User: The target is an archaeal HypC/HybG/HupF family hydrogenase formation chaperone.

Target sequence: MCFAVPGKVIAINDKTATLDFDGQQASADISLLDHVKKGDYVLVQAGMAVEKVPPEKAKALYHLLSP

Starting antibody Fv, with each chain numbered sequentially: VH: QVQLVQSGAEVKKPGSSVKVSCKASGGTDNLYIIGWVRQAPGQGLEWVGSVLVEYGVTNYARKFQGRVTITADKSSNIAYMELTSLRFEDTAVYYCARNGDPTGSGGGSAYAFALAVWGQGTTVTVSS VL: QSALTQPPSASGSPGQSVTISCTGTYNNIGNGRHVSWYQQHAGKVPKLMIFEVNKRHSGVPDRFSGSKSGNTASLTVSGLQAEDEADYYCSSYDSSDSELVFGGGTKLTVL

Reply: All structures and outcomes here come from computation, not measurement.

User: What happens with heavy Y to D at position 111, heavy F to L at position 113 and light S to R at position 98?

Reply: This candidate ranks worse. In the parent sequence, heavy Y111 and F113 rest against target L65 and F3, and light S98 hydrogen-bonds to the target M1 backbone. The candidate cannot be placed reliably, so the cause is unclear.

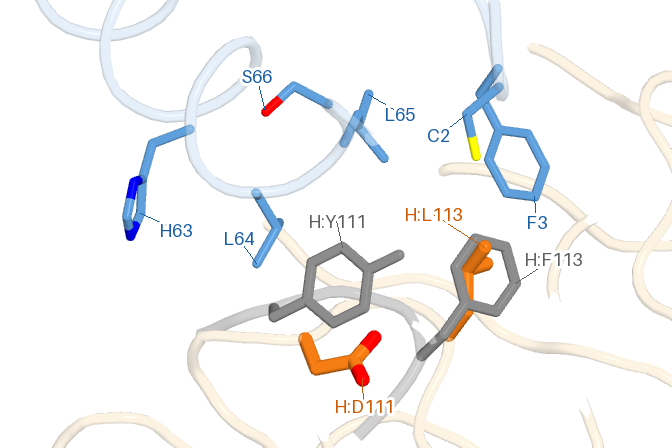
Heavy Y to D at position 111 and F to L at position 113 near target F3 and L65, with old side chains gray, new ones orange and target residues blue. Here and below, any dashes link polar atoms that lie close in one sampled model; the discussion ignores those that don't recur across predictions.

User: What about heavy I to G at position 33, L to F at position 52 and A to S at position 110?

Reply: A much weaker binder is expected. Heavy I33 and L52 flank target F3, reaching L64 and L61 respectively, while heavy A110 only grazes target L64. The new pose is uncertain, but glycine and a bulkier ring may disrupt this hydrophobic fit.

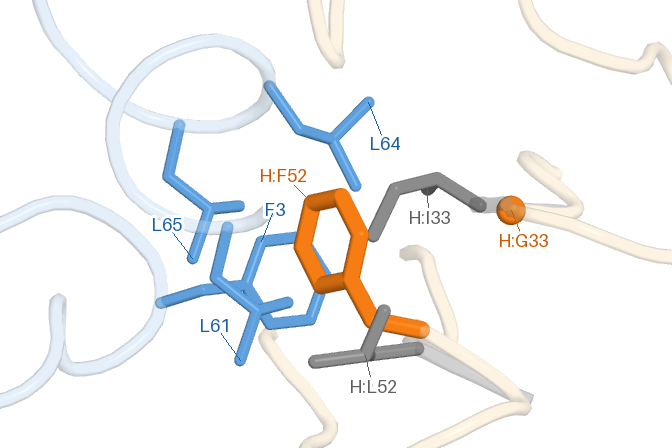
Heavy I to G at position 33 and L to F at position 52, overlaid on the parent pose near target F3, L61 and L64.

User: And heavy V to L at position 57, heavy A to G at position 110 and light S to E at position 98?

Reply: They are predicted to stabilize the complex, and the candidate becomes the parent sequence. In CDR-H2, heavy V57 touches target F3, whereas the longer leucine reaches the hydrophobic strand residues L43 and V50. Light E98 trades the target M1 hydrogen bond for contact with C2, and heavy G110 stays marginal. The credit cannot be divided.

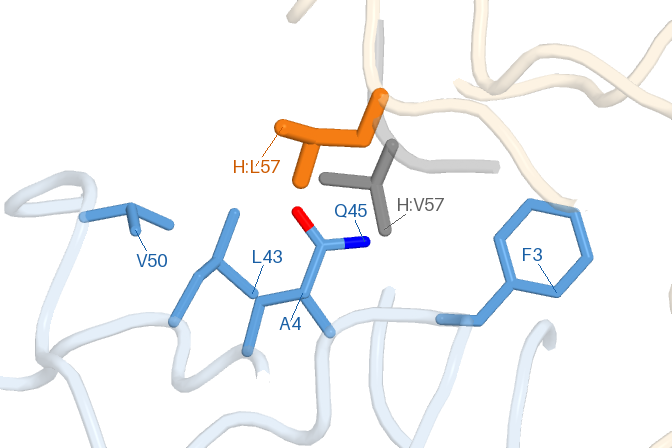
Heavy V to L at position 57 beside target F3, L43 and V50.

User: How do heavy L to I at position 52 and G to S at position 110 fare?

Reply: The pair is computed to be unfavorable. Heavy I52 meets target L65 instead of F3 and L61, and heavy S110 only brushes the target. Heavy L31, L57 and N99 lose their contacts with target K57, V50 and L64, respectively. Isoleucine's earlier branch may shift the fit.

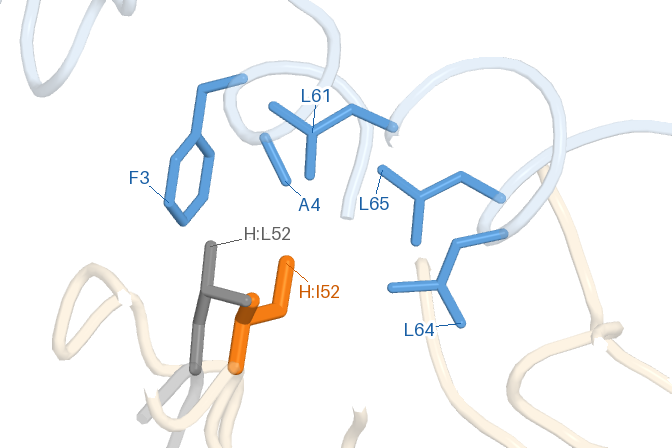
Heavy L to I at position 52 near target F3, L61 and L65.

User: What of heavy G to S at position 106 and Y to R at position 111?

Reply: They are expected to enhance affinity, and both carry forward. In CDR-H3, heavy Y111 now lies against target S66 and P67, whereas arginine contacts H63 and hydrogen-bonds to its backbone. That bond is a plausible reason, although heavy S106, with no steady contact, could influence the loop's shape.

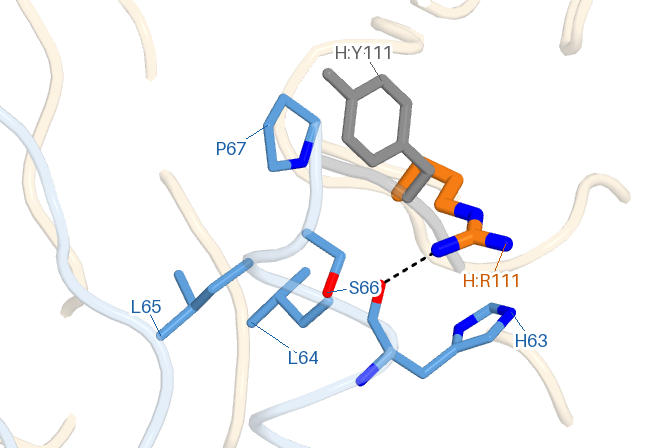
Heavy Y to R at position 111 beside target H63, S66 and P67.

User: Suppose heavy L to H at position 31 comes with Y to R at position 55?

Reply: That ranks far worse. Heavy L31 leans on target K57 and L61, and heavy Y55 spreads across target L43, E51, V53 and L61. More polar replacements may suit this largely hydrophobic surface poorly, though no dependable pose emerges.

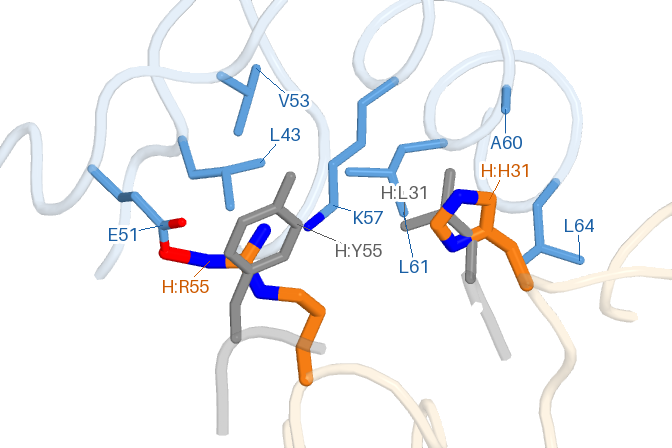
Heavy L to H at position 31 and Y to R at position 55 near target L43, E51, K57 and L61.

User: What does heavy L to G at position 52 do?

Reply: It is predicted to destabilize the complex severely. Heavy L52 sits against target F3, and glycine has no side chain to offer. The resulting pose is unresolved, but this lone mutation suggests that the leucine supplies important packing.

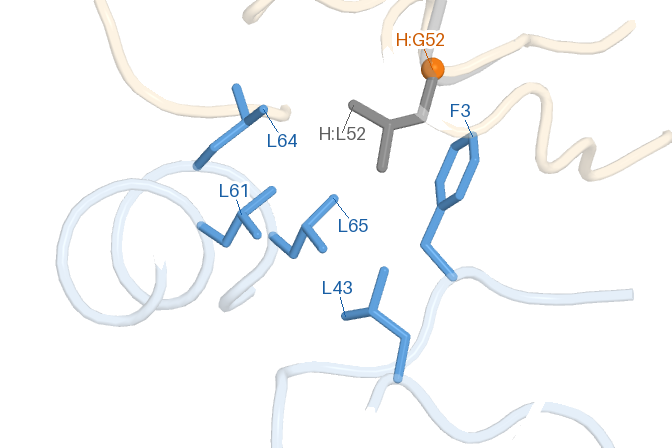
Heavy L to G at position 52, overlaid on the parent pose near target F3 and L61.

User: And heavy Y to N at position 55?

Reply: Affinity is expected to fall sharply. Asparagine keeps none of the ring's contacts. Heavy L57 also loses target L43 and V50, and heavy T58 loses its backbone hydrogen bond to target Q45. The tyrosine appears to hold this stretch of CDR-H2 against the target.

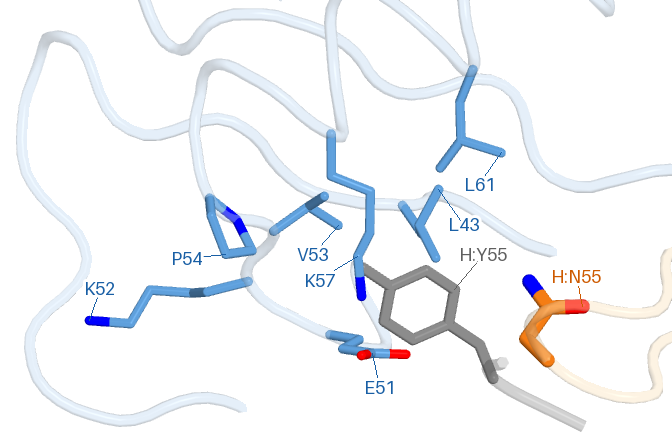
Heavy Y to N at position 55 near target L43, E51, V53 and L61.

User: How about heavy Y to D at position 55 with light R to Y at position 33?

Reply: This is computed to be strongly unfavorable. Heavy D55 forms a salt bridge with target K57 but sits near the like-charged E51, and the same heavy L57 and T58 contacts vanish. Light Y33 loses the arginine's contact with target P67. Heavy R111 gains a hydrogen bond to the target S66 backbone, but the polar gains apparently cannot replace the packing.

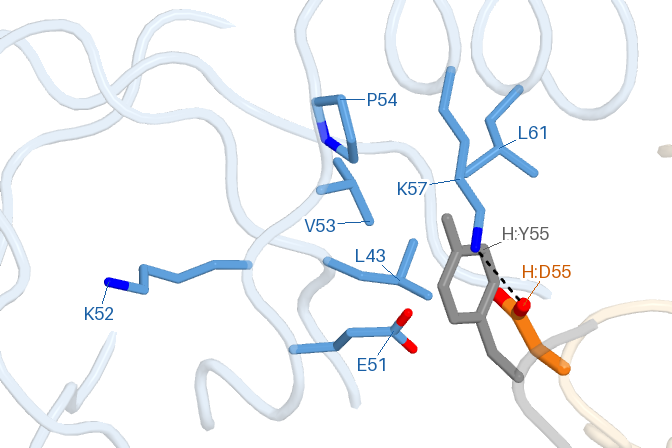
Heavy Y to D at position 55 near target E51 and K57.

User: What follows from heavy N to V at position 99 and S to Q at position 109?

Reply: A weaker binder is expected. Heavy V99 still touches target L64, and position 109 makes no steady contact either way. However, heavy R111 and A112 lose their hydrogen bonds to the backbone of target H63 and L64, and A112 loses its packing there too. Either mutation may reshape CDR-H3.

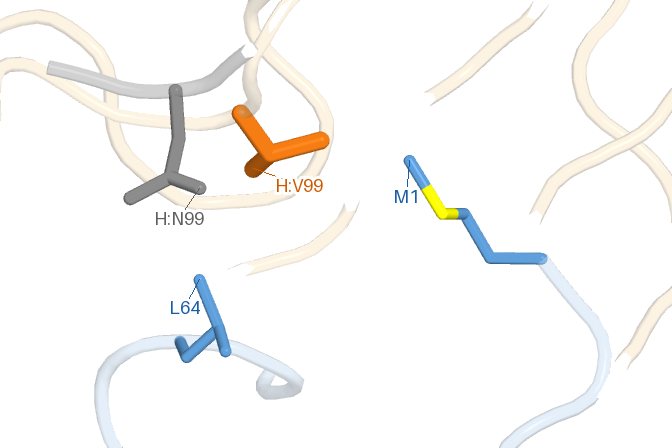
Heavy N to V at position 99 near target M1 and L64.

User: And heavy Y to L at position 32 with Y to T at position 55?

Reply: The candidate ranks much worse. Heavy Y32 only skims target L64, so losing the broad contact of heavy Y55 is the likelier cause, though the new arrangement is uncertain.

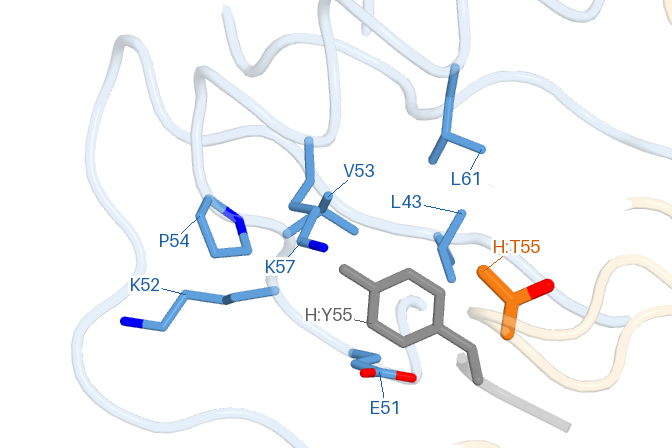
Heavy Y to T at position 55 near target L43, E51, V53 and L61.

User: What about heavy I to V at position 33?

Reply: It is expected to make a stronger binder and joins the parent sequence. This CDR-H1 residue touches target F3 and L64 both before and after, so the contacts do not explain the gain. The smaller hydrophobic side chain may simply fit more comfortably.

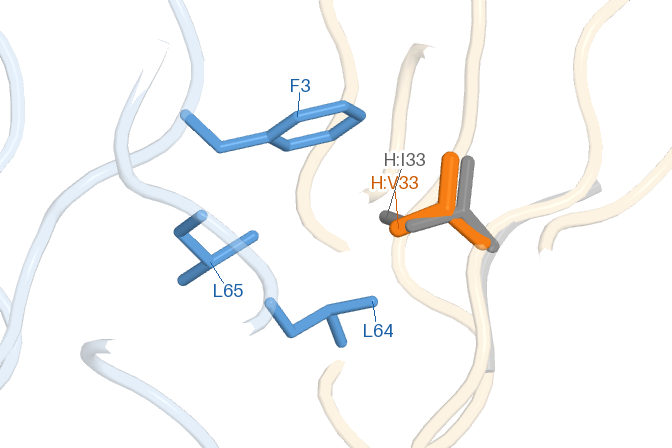
Heavy I to V at position 33 beside target F3 and L64.

User: How do heavy T to N at position 58 and G to Y at position 110 compare?

Reply: They rank about the same, so the parent sequence stays. Heavy N58 retains the backbone hydrogen bond to target Q45. Unlike glycine, heavy Y110 settles against target H63 and L64, with a backbone hydrogen bond to H63, yet the pair brings no net gain.

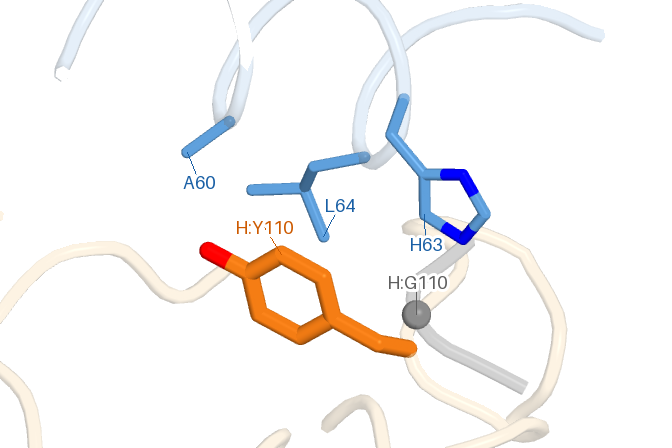
Heavy G to Y at position 110 beside target H63 and L64.

User: What happens with heavy N to D at position 30, T to A at position 58 and F to L at position 113?

Reply: The combination is computed to be favorable and is carried forward. Heavy D30 turns a glancing contact with target K57 into a salt bridge. Heavy A58 keeps the bond to target Q45, which uses the binder's backbone. Heavy 113 moves from target C2 to P67, while light R33 loses its packing there. The charge pairing may help, but no mutation is isolated.

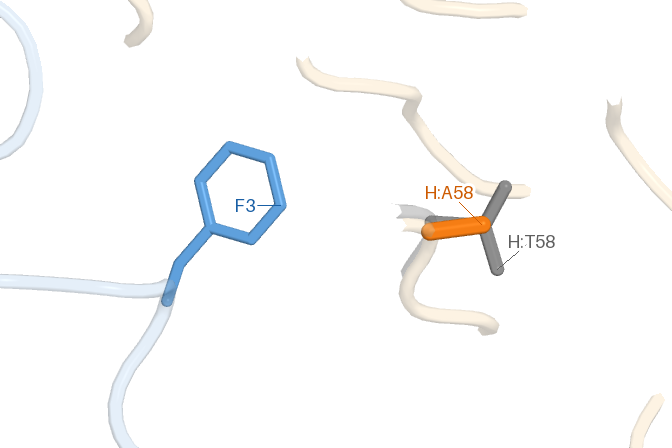
Heavy T to A at position 58, with target F3.

User: And heavy L to Q at position 31, heavy Y to V at position 55 and light R to L at position 33?

Reply: They are expected to reduce affinity greatly. Light R33 hardly reaches target P67, but heavy L31 and Y55 both cover target L61. No trustworthy pose results, though glutamine may be too polar and valine too short.

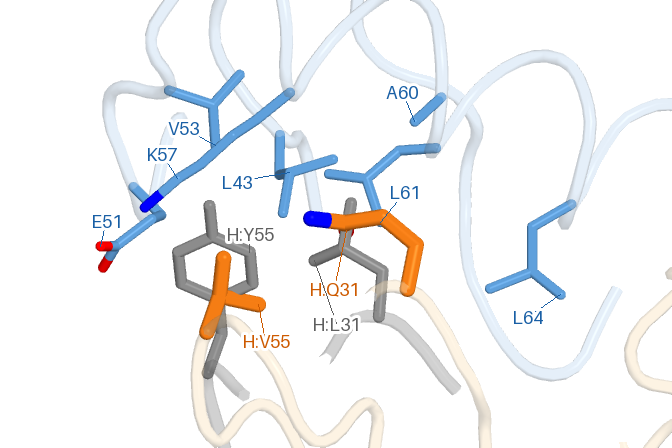
Heavy L to Q at position 31 and Y to V at position 55 near target L43, K57 and L61.

User: What of heavy D to E at position 30, V to I at position 33 and Y to L at position 55?

Reply: These are predicted to destabilize the complex markedly. Heavy E30 keeps the salt bridge, and heavy I33 keeps its contacts while undoing an earlier gain. Heavy L55 only grazes target L43 and E51, and heavy L57 picks up target F3. Hydrophobicity alone seems no substitute for the ring.

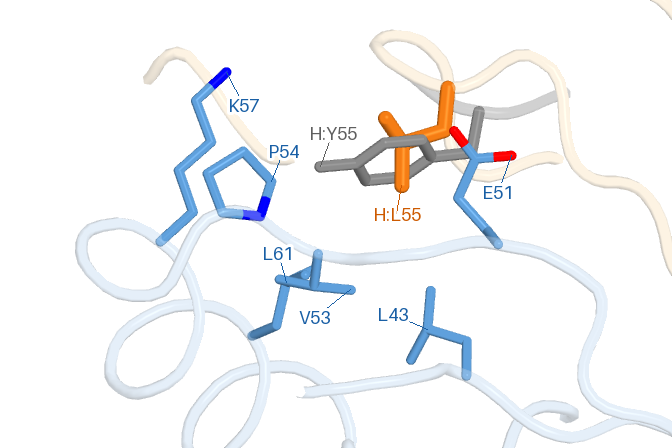
Heavy Y to L at position 55 near target L43, E51, V53 and L61.

User: Which design is best overall, and what does this target want?

Reply: The candidate that introduces heavy D30, A58 and L113 ranks best, far above the start, with a confidently predicted interface. It also carries heavy V33, L57, S106, G110 and R111, and light E98.

Its sequence: VH: QVQLVQSGAEVKKPGSSVKVSCKASGGTDDLYVIGWVRQAPGQGLEWVGSVLVEYGLANYARKFQGRVTITADKSSNIAYMELTSLRFEDTAVYYCARNGDPTGSSGGSGRALALAVWGQGTTVTVSS VL: QSALTQPPSASGSPGQSVTISCTGTYNNIGNGRHVSWYQQHAGKVPKLMIFEVNKRHSGVPDRFSGSKSGNTASLTVSGLQAEDEADYYCSSYDSSDEELVFGGGTKLTVL

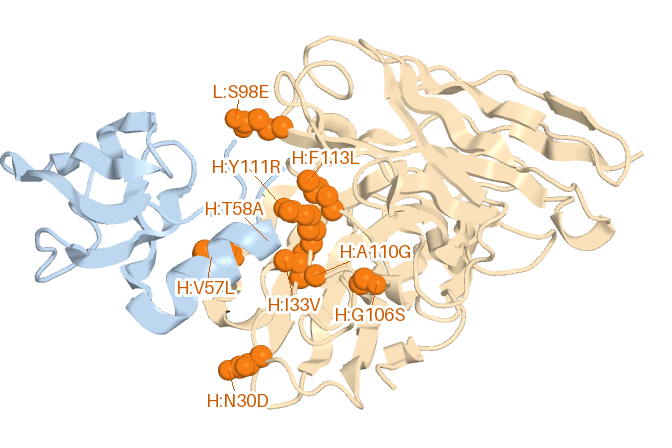
The whole final complex, with the target pale blue, the binder pale orange and side chains that differ from the start as orange spheres.

The predictions favor a closely fitted hydrophobic center: tyrosine at heavy 55 across target L43, E51, V53 and L61, leucine at heavy 52 against target F3 and L61, and valine at heavy 33 against target F3 and L64. With less direct evidence, they favor leucines at heavy 31 and 57, aspartate at heavy 30 facing target K57, and hydrogen bonds from heavy R111 and A112 to the backbone of target H63 and L64. Heavy 58 bonds through its backbone and appears tolerant.

They disfavor changes to heavy L52, changes that cost the CDR-H3 hydrogen bonds and, most consistently, replacing heavy Y55, where every alternative tried, alone or in combination, ranks far worse.